Shaping an antibody Fv against a HicA family toxin

The target was a bacterial HicA family toxin from a type II toxin-antitoxin system. Its binding site combined a region rich in arginine and lysine, on the helices and C-terminal tail, with a hydrophobic patch on the strands.

Target sequence: MPKRYTAREVLSALRKAGFVDVSQRGSHVKMRGFRGGRLLTVIVPMHREIAVGTFGSILRQADMGQNEFESYLKK

Starting antibody Fv: VH: QVQLVQSGAEVKKPGASVKVSCKASGYTFILHPMHWVRQAPGQGLEWMGYIHVLLEVIKYNEKFRGKATMTSDTSASTAYMELSSLRSDDTAVYYCARLLQIIGYFGYWGQGTTVTVSS VL: DIVMTQSPSTLSASVGDRVTITCKASQDVLYDLAWYQQKPGKAPKLLISDADTLQSGVPSRFSGSGSGTEFTLTISSLQPDDFATYFCQQSFSSSFTFGQGTKLEIK

In silico complex, binder last:
Amino acid sequence: MPKRYTAREVLSALRKAGFVDVSQRGSHVKMRGFRGGRLLTVIVPMHREIAVGTFGSILRQADMGQNEFESYLKK
Amino acid sequence: QVQLVQSGAEVKKPGASVKVSCKASGYTFILHPMHWVRQAPGQGLEWMGYIHVLLEVIKYNEKFRGKATMTSDTSASTAYMELSSLRSDDTAVYYCARLLQIIGYFGYWGQGTTVTVSS
Amino acid sequence: DIVMTQSPSTLSASVGDRVTITCKASQDVLYDLAWYQQKPGKAPKLLISDADTLQSGVPSRFSGSGSGTEFTLTISSLQPDDFATYFCQQSFSSSFTFGQGTKLEIK
Repeated sequence: MPKRYTAREVLSALRKAGFVDVSQRGSHVKMRGFRGGRLLTVIVPMHREIAVGTFGSILRQADMGQNEFESYLKK
Repeated sequence: QVQLVQSGAEVKKPGASVKVSCKASGYTFILHPMHWVRQAPGQGLEWMGYIHVLLEVIKYNEKFRGKATMTSDTSASTAYMELSSLRSDDTAVYYCARLLQIIGYFGYWGQGTTVTVSS
Repeated sequence: DIVMTQSPSTLSASVGDRVTITCKASQDVLYDLAWYQQKPGKAPKLLISDADTLQSGVPSRFSGSGSGTEFTLTISSLQPDDFATYFCQQSFSSSFTFGQGTKLEIK
């Protein structure tokens, strides 16, 4: 079963990958990062649990695989 | 070798402003945010925020929004923090600090700048 | 903001003692916690990152443990160089916060 993550967990993992919070509009946080020589923008909805499809979109925007993401959340 | 060198101590009167500098060397300045941390006399550490030049982001701890202004001069590899409308409770040591890597732990610190606000 | 609360605020101990300092977070911070040592007139020094990862050059008598909301720093056999103030810091949120500090004094 696909694991669901909270917005706070997603933001924490993105920060560990070098993304920084830029702004928040309503329930969405915009983040900016620099990966693979490119500036990237990621939009994270501030939901208690993030829907699986939305999570996939966040990883694509961050140019990040799920294994890398999960490595930031656990020791 | 990463090195952060801050400007010297300042004595100011209430209502004045002060601008503290932090000259960085030993790394690519724009790739790493410069953070500022304050420590009032005999007190703990308070994170004030950071400036990230490459990503064009300045983040303030809300406690210091409107009090502190963070800027930089990339050609001089120097970060600045200006404190406005100084009050006696702004008396503190102000540190610039850089994260060890990307992760949010401070591995590199300036020597600190003492700002004293007295009448 | 995530409030970090240390205990005790002051700890008196003798060389050779085992000491433990506790840090509690007001919210779950996963493992995103650091410990710093600060001596008078000096900038803080990073001792431990990620709750339990000892930094290079830090003596092995220092150790960290914990996750979530409760963390400990332990010094297994106190040395004269260890008398200092210790701070925890969370990096889970976009706004970093420090504990209020624990002053470790010679008895």

Residues are numbered sequentially along each chain, without an antibody numbering scheme. All structures and binding effects described here were computed, and none was measured experimentally. Each candidate was built from and compared with the reference, the best design up to that point.

The first candidate carried light-chain p.Asp52Gln, replacing a CDR-L2 aspartate that formed a salt bridge with target Lys75. Predicted affinity decreased. The glutamine found no lasting partner, and light-chain Tyr31 lost its hydrogen bonds to target Lys16 and Tyr72. The negative charge probably helped position the toxin's basic tail.

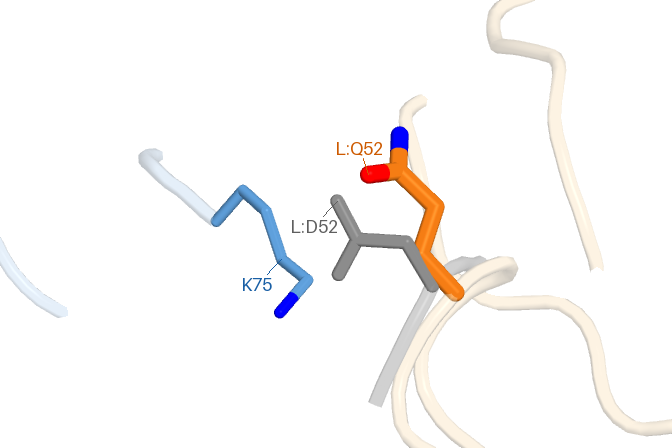
Light-chain p.Asp52Gln beside target Lys75, with the old side chain in gray, the new one in orange and the target in blue. Throughout, dashed lines are the polar contacts of just the one model drawn; a bond that most other predictions lack is treated as absent in the text.

Next, heavy-chain p.Tyr50Trp was combined with light-chain p.Tyr31His/p.Asp32Glu. Heavy-chain Tyr50 had rested on target Val20. In CDR-L1, Tyr31 had lain along target residues 72 to 75, while Asp32 bonded to target Ser12 and Lys16. The candidate ranked far lower. It could not be placed reliably on the toxin, and no single swap could be blamed.

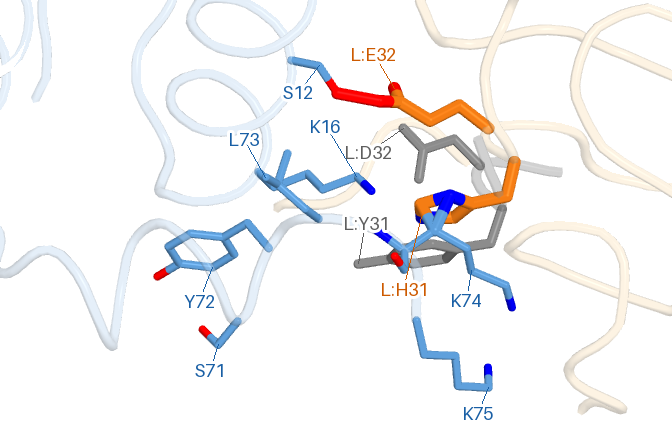
Light-chain p.Tyr31His/p.Asp32Glu with target Ser12, Lys16 and Ser71 to Lys75.

Light-chain p.Tyr31Trp altered only the tyrosine that lay along the target's tail and hydrogen-bonded to its Lys16 and Tyr72. This swap was predicted to impair binding severely. No dependable complex emerged, possibly because tryptophan is bulkier and lacks the hydroxyl group.

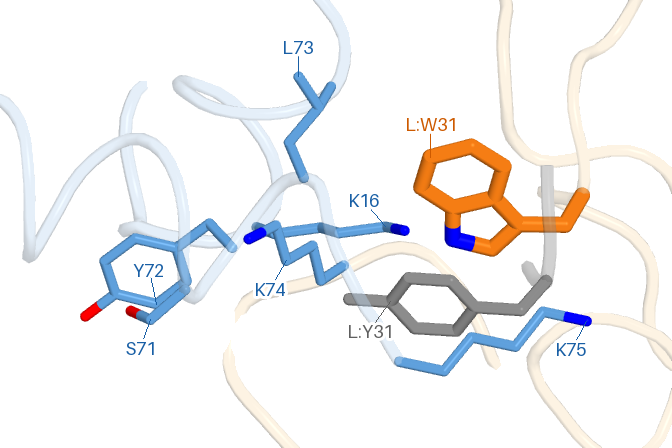
Light-chain p.Tyr31Trp with target Lys16 and Ser71 to Lys75.

Heavy-chain p.Leu55Ala shortened a CDR-H2 leucine that nestled against target Val20, Arg32 and Gly33. Predicted affinity decreased sharply, and the binding orientation became uncertain. A methyl group was probably too small to cover this patch.

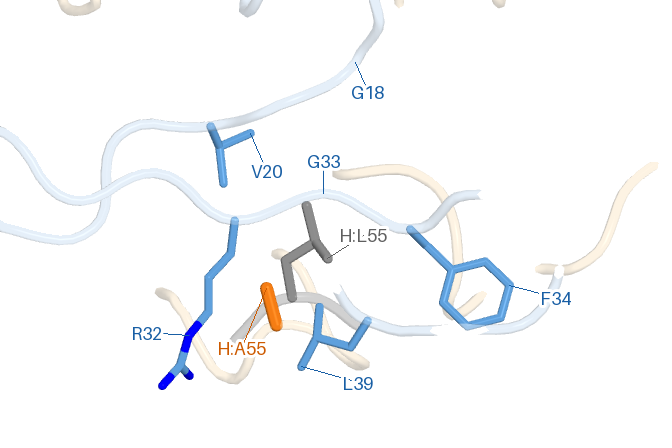
Heavy-chain p.Leu55Ala near target Val20, Arg32, Gly33 and Phe34.

Light-chain p.Leu30Ile/p.Asp50Gly/p.Phe92Met changed every light-chain CDR. Leu30 had grazed target Ser12 and Leu73, Asp50 had met target Lys75, and Phe92 had covered target Arg8 and Ser12. The combination ranked much lower. Without a trustworthy model of the complex, the cause remained open.

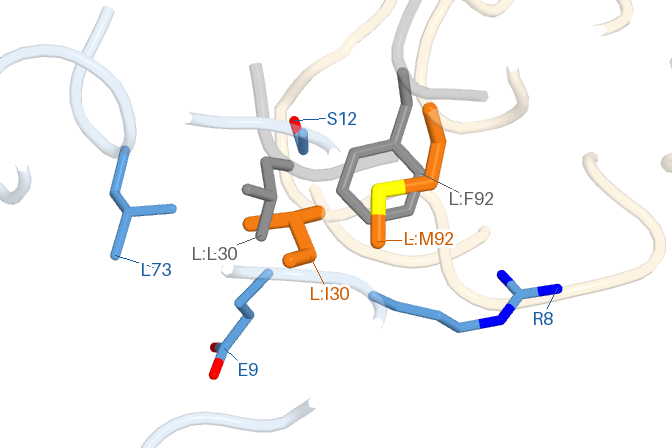
Light-chain p.Leu30Ile/p.Phe92Met with target Arg8, Glu9, Ser12 and Leu73.

Light-chain p.Phe92Gln replaced just that CDR-L3 phenylalanine, whose ring touched target Arg8 and Ser12 and whose backbone bonded to target Arg15. The swap was predicted to improve binding, and this candidate became the reference. Gln92 kept the backbone bond and added a hydrogen bond to the backbone of target Arg8. Light-chain Asp28 gained a salt bridge to that arginine, and heavy-chain Leu31 reached target Phe34, although light-chain Gln27 and Tyr31 lost their earlier hydrogen bonds. A polar amide seemed to suit this charged helix better than an aromatic ring.

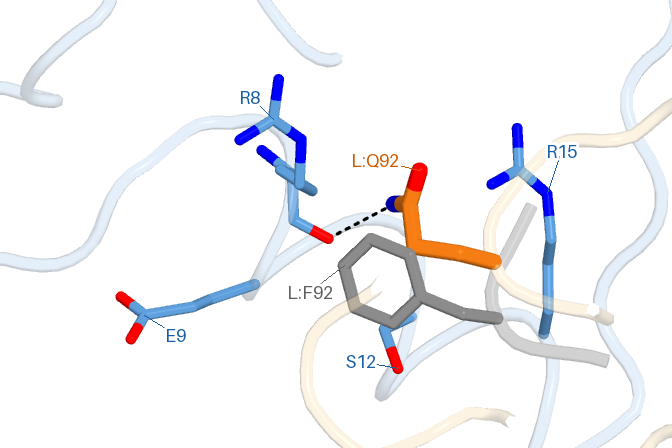
Light-chain p.Phe92Gln with target Arg8, Glu9, Ser12 and Arg15.

Light-chain p.Tyr31Trp/p.Ser94Asn followed. In the new reference, Tyr31 leaned on target Lys74 and Lys75, and Ser94 on target Asp21. Predicted affinity decreased greatly, with no reliable placement of the antibody. Tryptophan was the likelier cause, given its earlier result alone.

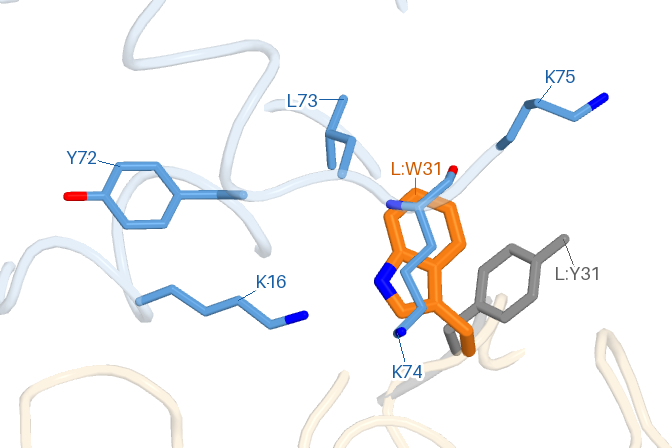
Light-chain p.Tyr31Trp overlaid on the reference pose, with target Lys16 and Tyr72 to Lys75.

Light-chain p.Ser94Gly removed the small side chain lying against target Asp21. The candidate ranked lower. Glycine only brushed target Arg15 and Asp21, and the salt bridge between light-chain Asp28 and target Arg8 disappeared. New heavy-chain contacts with target Asp21 and Lys16 apparently did not offset what may have been a looser CDR-L3.

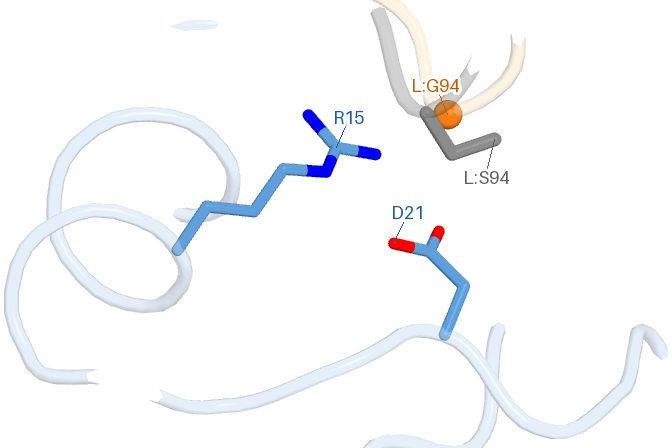
Light-chain p.Ser94Gly with target Arg15 and Asp21.

Heavy-chain p.Leu31Ile was paired with light-chain p.Asp32Arg. The leucine had touched target Phe34, while the aspartate had a hydrogen bond to target Ser12 and a salt bridge to target Lys16. Together the swaps were predicted to impair binding greatly. The complex was poorly defined, but repulsion between the new arginine and that lysine was a plausible cause.

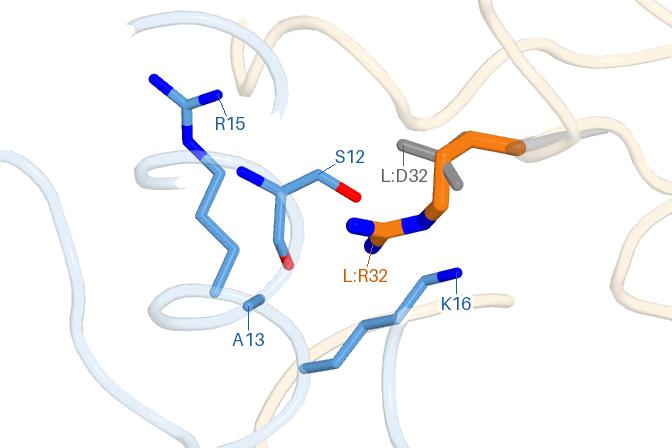
Light-chain p.Asp32Arg overlaid on the reference pose, with target Ser12, Ala13, Arg15 and Lys16.

Another candidate joined heavy-chain p.Leu54Ile to light-chain p.Ser91Gly/p.Phe96Tyr. Of the old residues, only Leu54 had a steady partner, target Phe34. Predicted affinity decreased. Ile54 kept that contact, Gly91 skimmed target Arg15, Tyr96 engaged nothing consistently, and heavy-chain Ile102 reached target Tyr72. These contacts did not explain the decline.

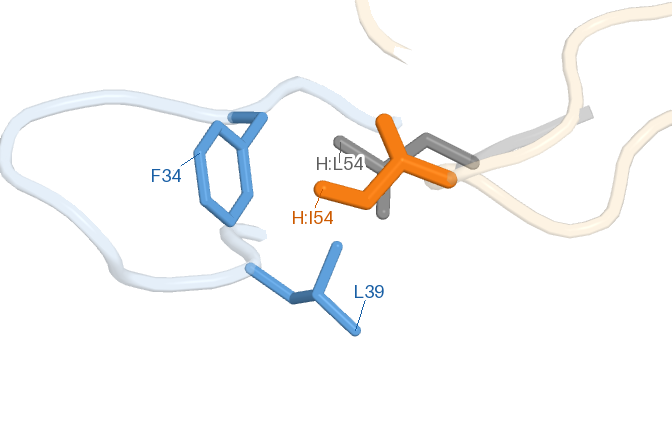
Heavy-chain p.Leu54Ile with target Phe34 and Leu39.

Heavy-chain p.Ile102Ser came with light-chain p.Tyr31Asp. The CDR-H3 isoleucine had lightly touched target Lys16, and the tyrosine had lain against target Lys74 and Lys75. This pair ranked lower. Ser102 made no persistent contact, and Asp31 retained only target Lys74. A complementary charge may have been a poor substitute for the ring's broad surface, though the serine could also have contributed.

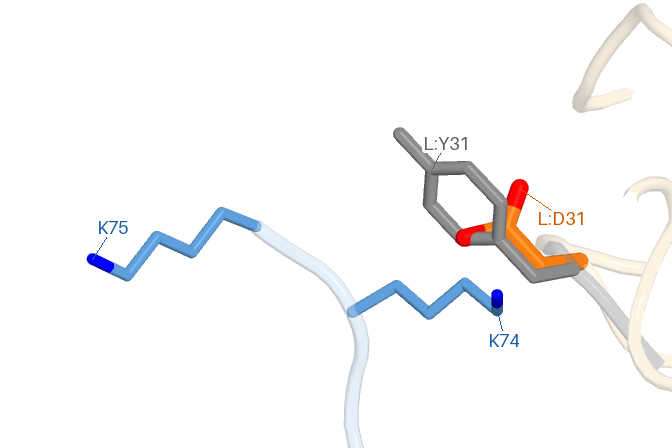
Light-chain p.Tyr31Asp with target Lys74 and Lys75.

Light-chain p.Ser93Phe enlarged a CDR-L3 residue that had scarcely reached target Arg15. Predicted affinity decreased steeply. The ring settled on target Arg8, which lost its salt bridge to light-chain Asp28. The added bulk may have displaced the arginine from its partner.

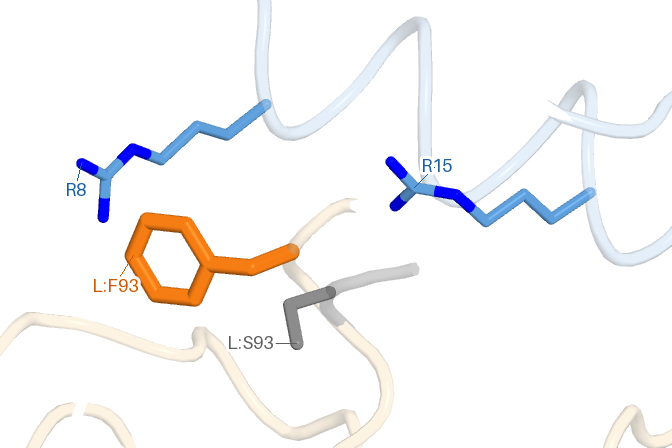
Light-chain p.Ser93Phe with target Arg8 and Arg15.

Heavy-chain p.Leu54Ile/p.Ile102Gly was then combined with light-chain p.Thr53Asp. Leu54 had rested on target Phe34, while Ile102 and Thr53 had only grazed target Lys16 and Lys74, respectively. The candidate ranked higher and became the reference. Ile54 stayed on the phenylalanine, Gly102 formed a hydrogen bond from its backbone to that of target Lys16, and Asp53 made a salt bridge with target Lys74. A closer approach by CDR-H3 and better charge pairing were both plausible reasons, but neither was isolated.

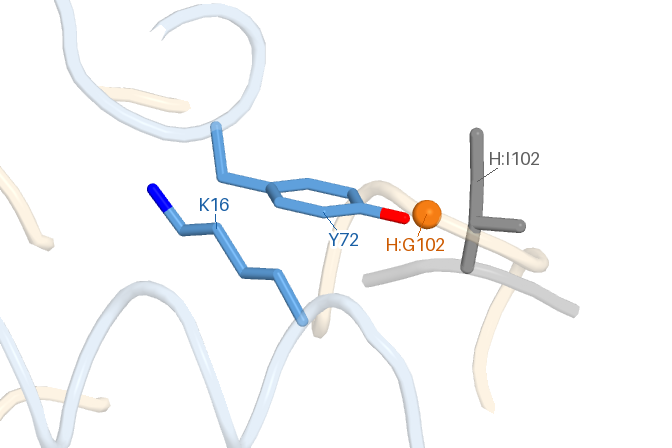
Heavy-chain p.Ile102Gly with target Lys16 and Tyr72.

Heavy-chain p.Gly102Ile and light-chain p.Gln92Phe restored two starting residues. Gly102 had bonded to the backbone of target Lys16, and Gln92 had contacted target Arg8 and Arg15. The reversal was predicted to impair binding strongly. Ile102 lost the backbone bond, and although Phe92 regained its original contacts, light-chain Asp28 let go of target Arg8. This supported the idea that glutamine helped sustain that salt bridge, without separating the two swaps.

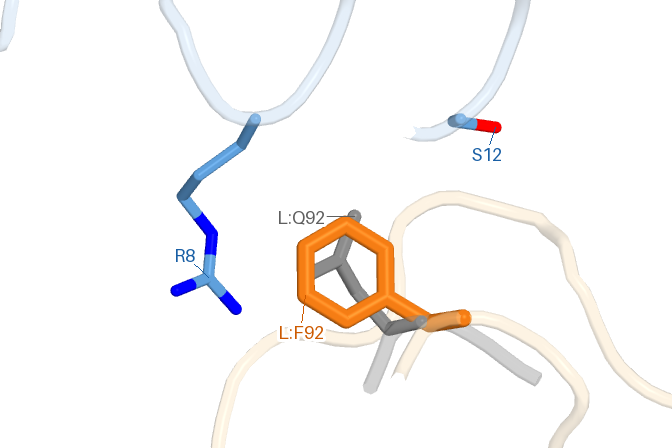
Light-chain p.Gln92Phe with target Arg8 and Ser12.

Heavy-chain p.Gly104Asn and light-chain p.Phe96Arg altered CDR-H3 and CDR-L3 positions that had no consistent contact with the toxin. Predicted affinity increased, and both swaps entered the reference. Asn104 just reached target Arg15 and Lys16, while Arg96 had no steady target partner. Target Lys16 actually lost its bonds to heavy-chain Gly102 and light-chain Asp32, so the contacts left the gain unexplained.

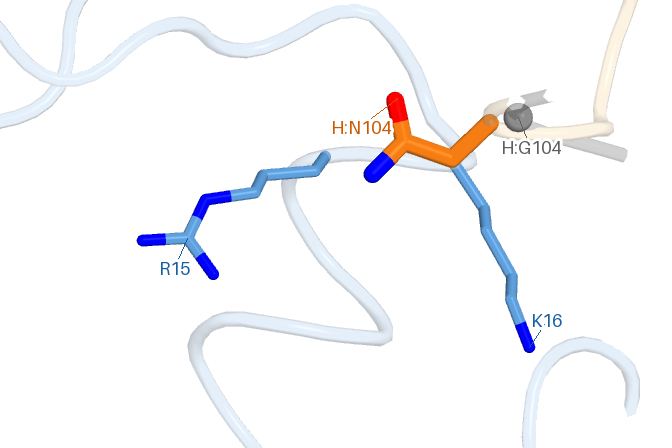
Heavy-chain p.Gly104Asn with target Arg15 and Lys16.

Heavy-chain p.Leu55Trp was paired with light-chain p.Asp50Leu. Leu55 had covered target Val20 and Arg32 to Phe34, while Asp50 now had a salt bridge to target Lys16 and a backbone hydrogen bond to target Lys74. The candidate ranked far lower and yielded no credible binding arrangement. Crowding on the strands, loss of the charge pair, or both could have been responsible.

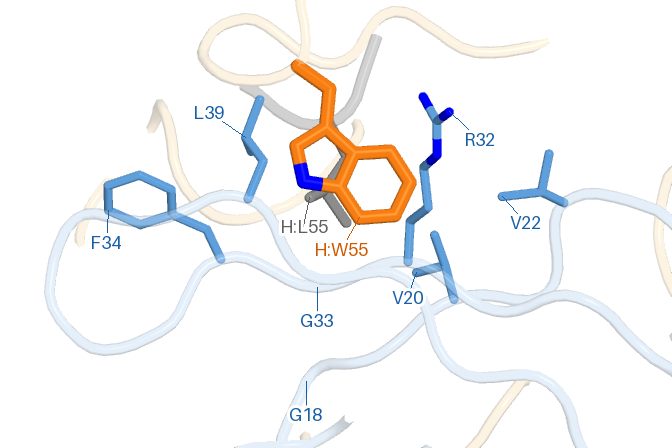
Heavy-chain p.Leu55Trp near target Val20, Arg32, Gly33 and Phe34.

The best design overall carried heavy-chain p.Leu54Ile/p.Ile102Gly/p.Gly104Asn and light-chain p.Thr53Asp/p.Phe92Gln/p.Phe96Arg. It ranked far higher than the starting antibody, and its interface was modelled with confidence.

Final antibody Fv: VH: QVQLVQSGAEVKKPGASVKVSCKASGYTFILHPMHWVRQAPGQGLEWMGYIHVILEVIKYNEKFRGKATMTSDTSASTAYMELSSLRSDDTAVYYCARLLQGINYFGYWGQGTTVTVSS VL: DIVMTQSPSTLSASVGDRVTITCKASQDVLYDLAWYQQKPGKAPKLLISDADDLQSGVPSRFSGSGSGTEFTLTISSLQPDDFATYFCQQSQSSSRTFGQGTKLEIK

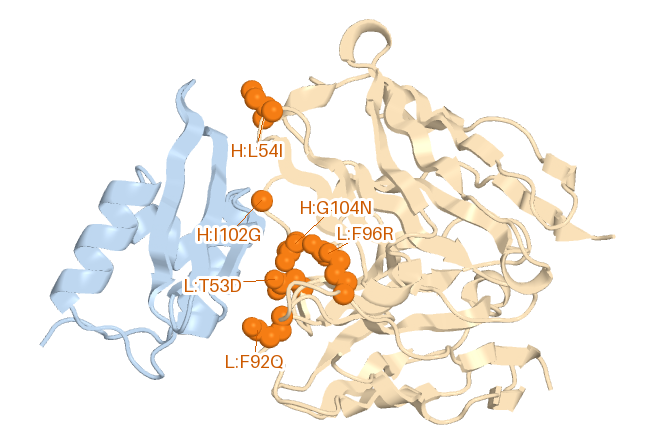
The final complex, with the target in pale blue, the antibody in pale orange and side chains that differ from the start as orange spheres.

On the toxin's strands, the predictions favored hydrophobic heavy-chain side chains: Tyr50, Leu55 and Val57 around target Val20, and Leu31 and Ile54 against target Phe34. Position 55 appeared to need a medium-sized aliphatic residue. On the basic region, they favored light-chain aspartates, with Asp28 facing target Arg8, Asp32 facing target Ser12, Asp50 facing target Lys16, and Asp52 and Asp53 facing target Lys74. Light-chain position 31 fared best as tyrosine, 92 as glutamine, and 93 and 94 as serine. Heavy-chain Ile54, Gly102 and Asn104 and light-chain Asp53 and Arg96 were supported only in combinations.

The predictions disfavored shrinking heavy-chain Leu55 and, in the light chain, neutralizing Asp52, enlarging Tyr31 or Ser93, or stripping the side chain from Ser94. Candidates with several swaps also cautioned, less conclusively, against tryptophan at heavy-chain position 55 and against replacing light-chain Asp32 or Asp50.